# Editing a minibinder against Spt5

The target was the transcription elongation factor Spt5, possibly just one domain of it: MAIYIVKVTTNKEAKALEMIADKARKKNLEIYSIVNPHGLRGYIIVEALDKDSVEEAAYNLPYVKGILPKVITYDEIKNMLQPEIEDFNIEVGDIVEMIADTFKNEKGKVMRIDKKKGEVVVSLLGAAVPIPVTVKMDNVRVIRREKDQEDEEQ

The starting binder was a 91-residue miniprotein: GLSVPEQLGVTSELAKKMIDLLQEIMKAKTQDFEIDIYVITPEGILILNMVYDKKKDIAKVKQIFKGKIRFYRITPKGDDFDLELLEEKPQ

Here is the predicted structure of the unmutated complex.
């Protein structure tokens, strides 16, 4: 069994998923699961016995544009979604880089996180004294985890 | 605690890994992540839906699918999930 990606009309992922699932069930096709991660626009993910099973399940359905020829691994799926995960996975103690505004390209250590405001307080690493700055979470990216810093420093 | 796949008897590897990914995202507390998972079994269909304020039209699902239906909502609760059975249609 393997994982395939089905290309579908953008914003019709849920409808296409329902149609494929219905056809697979009615025809007793070897489709094991069908997944729509809502951030993945224009695609759905299907686990099946083989590509022929996916092709038959998706044949002549509205909104289905085709099946990618490559079998997809979980790591590839995670990478398709991972930028959102990494962008929003900020923890106290992380080393971040500011990517906008006054302190663009400066690095700092996360001191506090205010998820309600979507803000973080960052202590600039290049300063002789601690300089806390408040920036929006969208304006930073994590470049090292606190755990990874400890491992690297050893 | 028991993972959602273990509690529901999910055998699909894709479904298991997507639920694991959902758990990673929710533990990080960094974003909303919505996912629909349909698991097809010989007896029917298991539907897992993670919504914050979103609901499926259960009547429509019952019309589309013949056979057994189990429809669950997955709701974050600390480091785990609550599972709420929204609909069950016997075979």
């Amino acid at each position: 069994m393997a994982i395939y990606i089905v290309k579908v009309t953008t914003n019709k992922e849920a409808k296409a998923l329902e149609m494929i699932a219905d056809k697979a069930r009615k025809k007793n096709l070897e489709i094991y699961s069908i997944v729509n991660p809502h951030g993945l626009r224009g695609y759905i993910i299907v686990e099946a016995l083989d590509k022929d099973s996916v092709e038959e399940a998706a044949y002549n359905l509205p909104y289905v544009k085709g099946i990618l020829p490559k079998v997809i691994t979980y790591d590839e799926i995670k990478n398709m979604l991972q930028p959102e995960i990494e962008d929003f996975n900020i923890e106290v103690g992380d080393i971040v880089e500011m990517i906008a505004d006054t302190f663009k390209n400066e690095k700092g250590k996360v001191m506090r996180i205010d998820k309600k405001k979507g803000e973080v307080v960052v202590s600039l690493l290049g300063a002789a004294v601690p300089i806390p700055v408040t920036v929006k979470m969208d304006n930073v990216r994590v470049i090292r985890r606190e755990k990874d810093q400890e491992d690297e420093e050893q | 605690g028991l993972s959602v796949p273990e509690q529901l008897g999910v055998t699909s590897e894709l479904a298991k890994k997507m639920i694991d990914l959902l758990q990673e995202i929710m533990k990080a507390k960094t974003q909303d992540f919505e996912i629909d998972i349909y698991v097809i079994t010989p007896e029917g269909i298991l539907i897992l839906n993670m919504v914050y304020d979103k609901k499926k039209d259960i009547a429509k699902v019952k019309q589309i699918f013949k056979g057994k239906i189990r429809f669950y909502r997955i709701t974050p609760k600390g480091d785990d999930f609550d599972l709420e059975l929204l609909e069950e249609k016997p075979q």

All structures and changes in binding described here were computed, and none was confirmed by measurement.

The site centered on a target strand, Tyr32 to Asn36, which continued into Pro37 and His38. Strand 1 of the binder paired with this stretch through backbone hydrogen bonds. On one side, binder helix 2 lay against the target's Val35, Tyr74, Ile77 and Lys78. On the other, the binder's sheet met a target helix bearing Leu17, Ala21 and Arg25.

Each mutant was compared with the baseline, meaning the best design up to that point.

## Q23M

The predicted effect of Q23M on binding was unfavorable. Neither Gln23, in binder helix 2, nor its methionine replacement held a steady target contact. Elsewhere, binder Asp36 stopped packing against target His38, but the link to so remote an edit was unclear. The starting design remained the baseline.

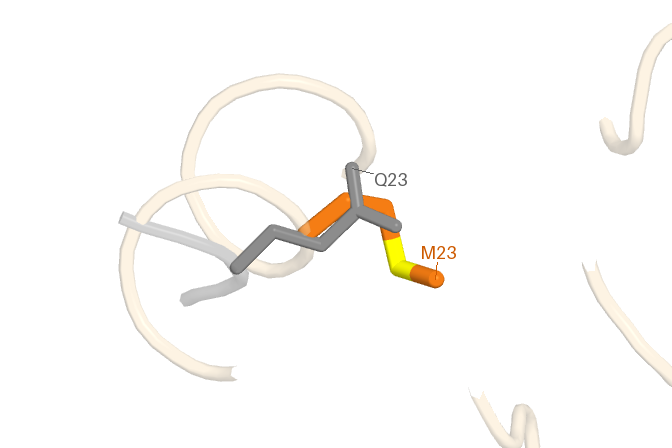
Q23M has no target residue near enough to draw; in these close-ups, old side chains are gray, new ones orange and target residues blue. Only one of the repeated predictions is pictured each time, with dashes for its possible hydrogen bonds; the text counts only contacts that most of the models share.

## G44W

Introducing G44W sharply lowered the predicted affinity, and the edit was dropped. Gly44, in binder strand 2, had only grazed target Arg25. Tryptophan found no lasting partner, and binder Leu14 lost touch with target Val46. Glycine permits backbone angles and tight spaces that other residues cannot manage, so the bulky ring may have strained the binder's fold.

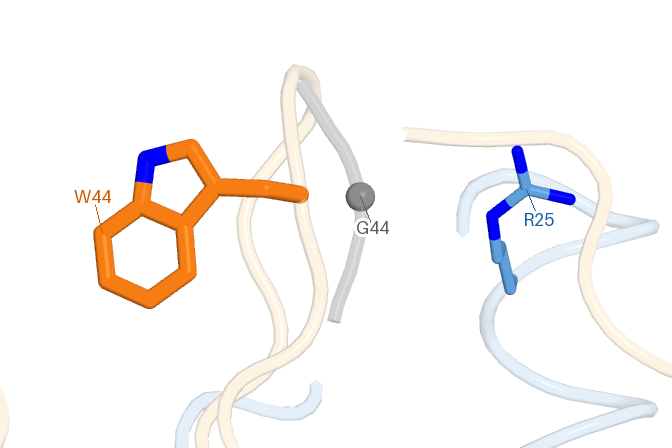
G44W is shown with target Arg25.

## I35N

Computed affinity following I35N turned out far lower. Ile35, in binder strand 1, had packed against the target's nonpolar Val35 and Pro37. With asparagine, the complex could not be modelled reliably, so its new contacts were unknown. Asparagine's short, polar side chain is generally a poor fit for strands and may have unsettled the pairing. Isoleucine stayed.

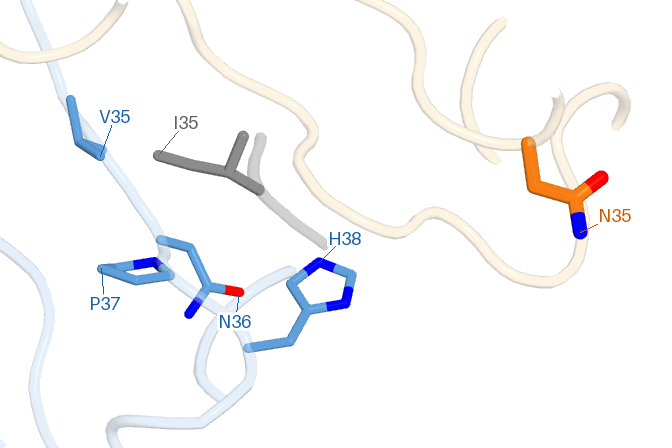
I35N, laid onto the earlier pose, is shown with target Val35, Asn36, Pro37 and His38.

## T30M

The T30M mutant was predicted to be better able to bind. Thr30, in a binder loop, had made no steady target contact, whereas methionine packed against target Ile85. Its longer, flexible, nonpolar side chain probably reached surface that threonine could not. This mutant became the baseline.

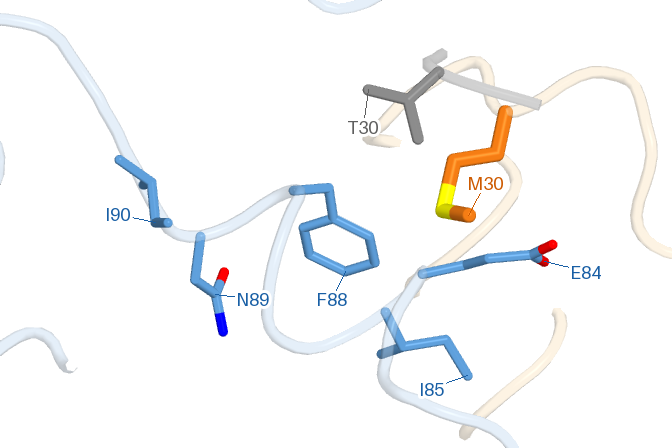
T30M is shown with target Glu84, Ile85, Phe88, Asn89 and Ile90.

## I35M

Predicted affinity after I35M stood below that of the baseline. Methionine kept the strand's contact with target Pro37 but lost the one with Val35. Although also nonpolar, it lacks the branch near the backbone that suits isoleucine to a strand, so shape may have mattered. The edit was discarded.

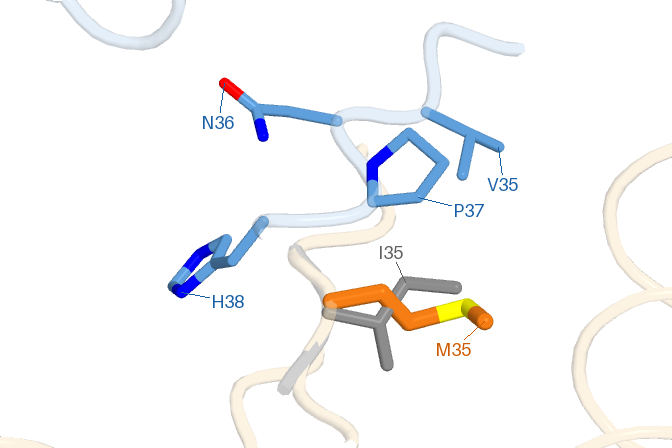
I35M is shown with target Val35, Asn36, Pro37 and His38.

## A15P

A15P had essentially no predicted effect on binding. Ala15, early in binder helix 2, had brushed target Ser33; proline instead packed on Tyr32, and the pose shifted. Binder Ser12 lost its hydrogen bonds to target Ser33 and Glu47 and its packing on Tyr32. Meanwhile, binder Leu14 reached target Met1 and Tyr32, and binder Met18 reached Glu47. The gains may have offset the losses, and the baseline was unchanged.

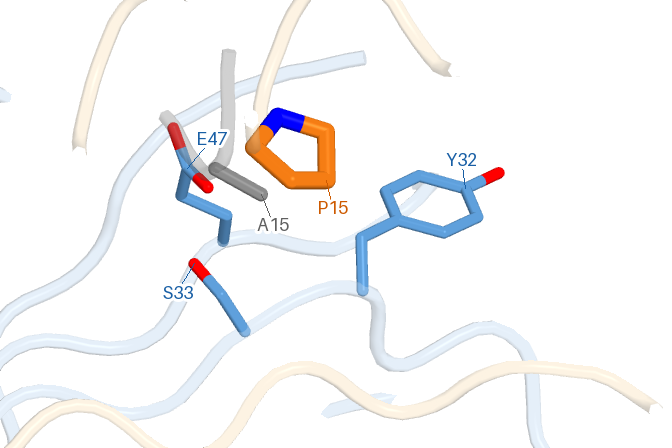
A15P is shown with target Tyr32, Ser33 and Glu47.

## K66E

Introducing K66E greatly raised the predicted affinity. Lys66, in a binder loop, had made a backbone hydrogen bond to target Arg25, while glutamate had no steady contact. Elsewhere, binder Tyr38 and Ile45 gained packing on target Ala21, and binder Leu21 on Leu81. Binder Ser12 and Leu14 lost packing on target Tyr32 and Val46, respectively, and binder Glu34 lost a hydrogen bond to His38.

Reversing a positive charge near an arginine may have eased repulsion and let the sheet settle closer, though the contacts did not establish this. The baseline now carried T30M and K66E.

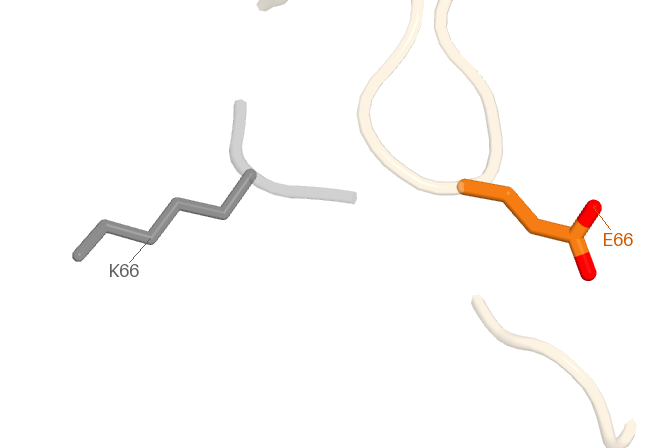
K66E is shown with the old binder laid onto the new pose and no target residue near enough to draw.

## E24L

Computed affinity following E24L turned out about the same. Glu24, in binder helix 2, had formed a salt bridge with target Lys78. Leucine made no steady contact, and binder Leu21 also came off Lys78. Exposed salt bridges often contribute little because water competes for both charges, which may explain the tolerance. The edit was not adopted.

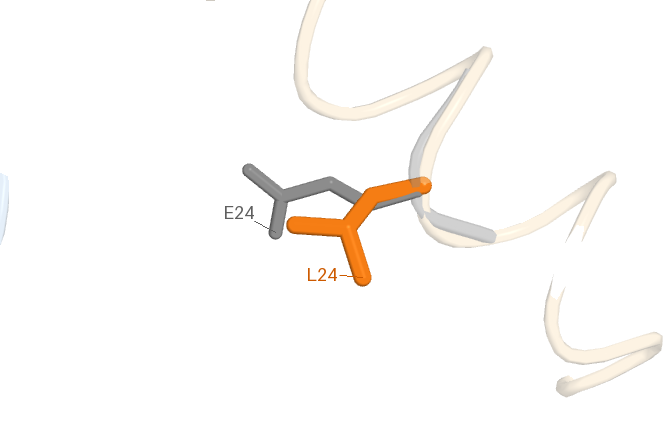
E24L is shown with the old binder laid onto the new pose and no target residue near enough to draw.

## A15Y

The A15Y mutant was predicted to be less able to bind, and was set aside. Like alanine, tyrosine only skimmed target Ser33. Binder Gln31 picked up target Pro83, but binder Met18 and Leu21 lost Ile77 and Lys78, respectively. Since compact proline had been tolerated here, the large ring may have disturbed how helix 2 sat.

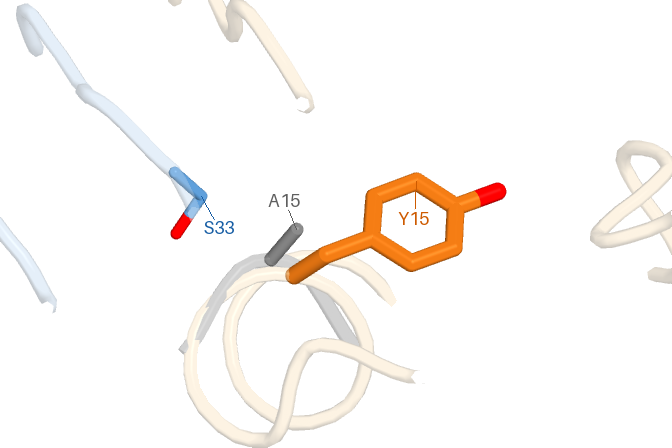
A15Y is shown with target Ser33.

## K17F

Predicted affinity after K17F stood level with the baseline's. Lys17, in binder helix 2, had packed on target Tyr74 and hydrogen-bonded to it through the backbone. Phenylalanine packed on Tyr74 and Ile77, while binder Leu14 took over the hydrogen bond and regained target Val46. Binder Met18 traded Ile77 for Leu81. Contacts seemed mostly to be redistributed, and lysine was retained.

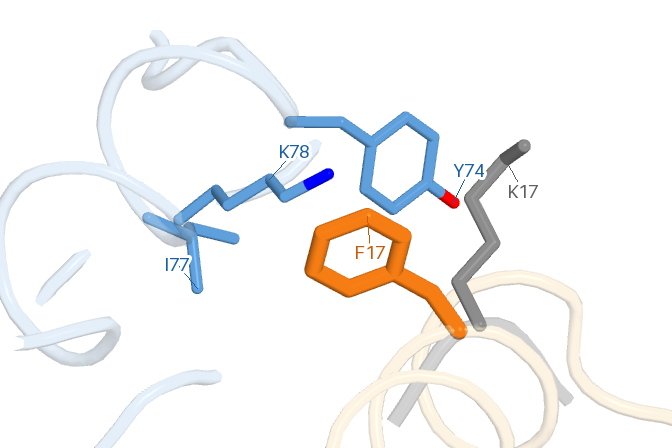
K17F is shown with target Tyr74, Ile77 and Lys78.

## L21E

The predicted effect of L21E was negligible. Leu21, in binder helix 2, had packed on target Lys78 and Leu81; glutamate kept only Lys78. Binder Glu24 lost its salt bridge, and binder Gln31 gained target Pro83. A new negative charge beside Lys78 may have compensated for the lost interactions. The baseline stood.

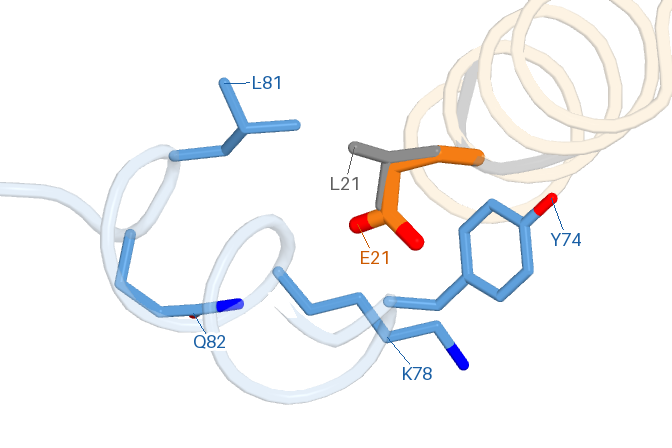
L21E is shown with target Tyr74, Lys78, Leu81 and Gln82.

## Q63L

Introducing Q63L left the predicted affinity about where it was. Neither glutamine nor leucine at this position in binder strand 3 engaged the target steadily, so the added hydrophobicity had no evident partner. Binder Glu34 regained its hydrogen bond to target His38 without apparent benefit. The edit was not kept.

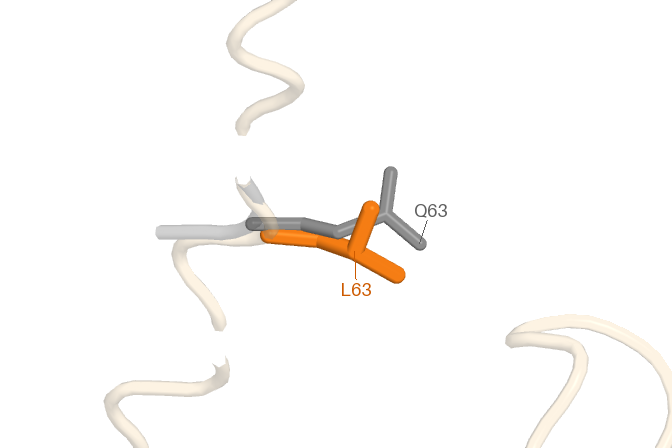
Q63L has no target residue near enough to draw.

## I35Q

Computed affinity following I35Q turned out roughly unchanged. Like methionine, glutamine packed on target Pro37 but missed Val35. Binder Met18 also reached Pro37, while binder Leu21 lost target Leu81.

This result showed that neither polarity nor losing Val35 fully explained the earlier mutants at this position. Met18 may have compensated, and the baseline now included K66E, but the contacts did not settle why glutamine was tolerated. Isoleucine was kept.

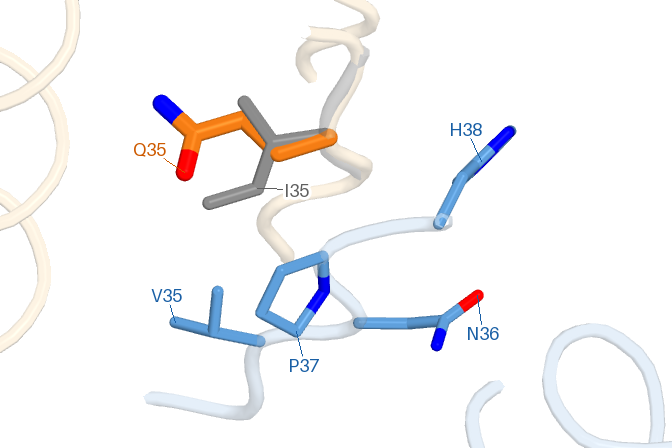
I35Q is shown with target Val35, Asn36, Pro37 and His38.

## Q31I

The Q31I mutant was predicted to bind about as well as the baseline. Gln31, in a binder loop, had hydrogen-bonded to the backbone of target Leu81. Isoleucine packed on target Ile85 instead, and binder Leu21 lost its contact with Leu81. Polar and nonpolar interactions appeared to trade evenly, and the edit was not carried forward.

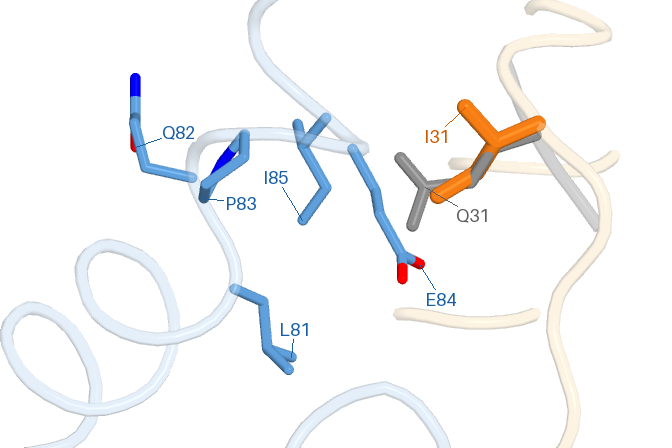
Q31I is shown with target Leu81, Gln82, Pro83, Glu84 and Ile85.

## K17I

Predicted affinity after K17I stood close to the baseline's. Isoleucine kept the packing on target Tyr74 but not the backbone hydrogen bond. Binder Leu14 gained target Val46, and binder Gln31 gained Pro83. Lysine's carbon chain, phenylalanine and isoleucine all served here, suggesting that covering Tyr74 mattered more than charge. The baseline was unchanged.

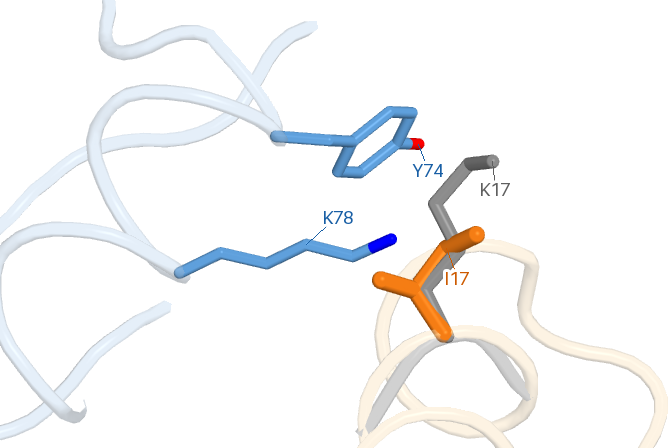
K17I is shown with target Tyr74 and Lys78.

## The final design

The best design combined T30M and K66E. It had a confidently modelled interface and was predicted to bind far better than the start. In this model, binder Met30 rested on target Gln82 rather than Ile85, and the backbone of binder Thr41 hydrogen-bonded to target Arg25.

Its sequence was: GLSVPEQLGVTSELAKKMIDLLQEIMKAKMQDFEIDIYVITPEGILILNMVYDKKKDIAKVKQIFEGKIRFYRITPKGDDFDLELLEEKPQ

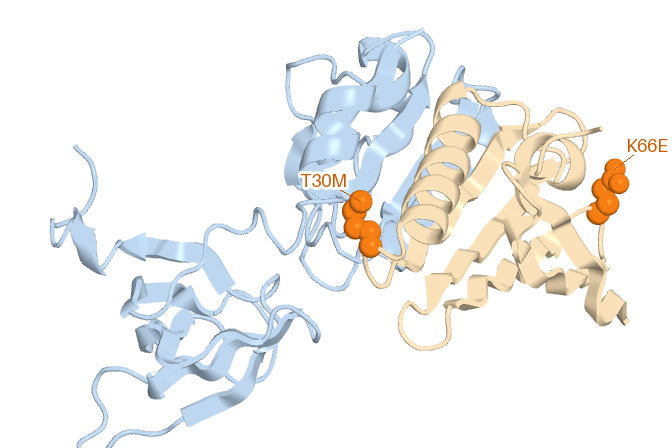
The final complex has the target in pale blue, the binder in pale orange and the T30M and K66E side chains as orange spheres.

## What this target wants from a binder

The predictions favored a strand, binder residues 34 to 40, paired with the target's Tyr32 to His38. Isoleucine at binder position 35 covered target Val35 and Pro37, and no substitute improved on it. Binder Tyr38, Ile40 and Ile45 supplied aromatic and aliphatic packing around target Ala21, while Leu14 and Met18 covered Val35 from the helix side. Of these, only position 35 was varied, so the others' importance was inferred from contacts.

At the edges, the predictions favored methionine over threonine at binder position 30, facing the target's Gln82 to Ile85 stretch, and glutamate over lysine at 66. Binder positions 17, 21, 24, 31 and 63 tolerated changes in charge or polarity without gaining from them.

The predictions argued most strongly against asparagine at 35 and tryptophan in place of Gly44. They also disfavored tyrosine at 15 and methionine at 23 or 35.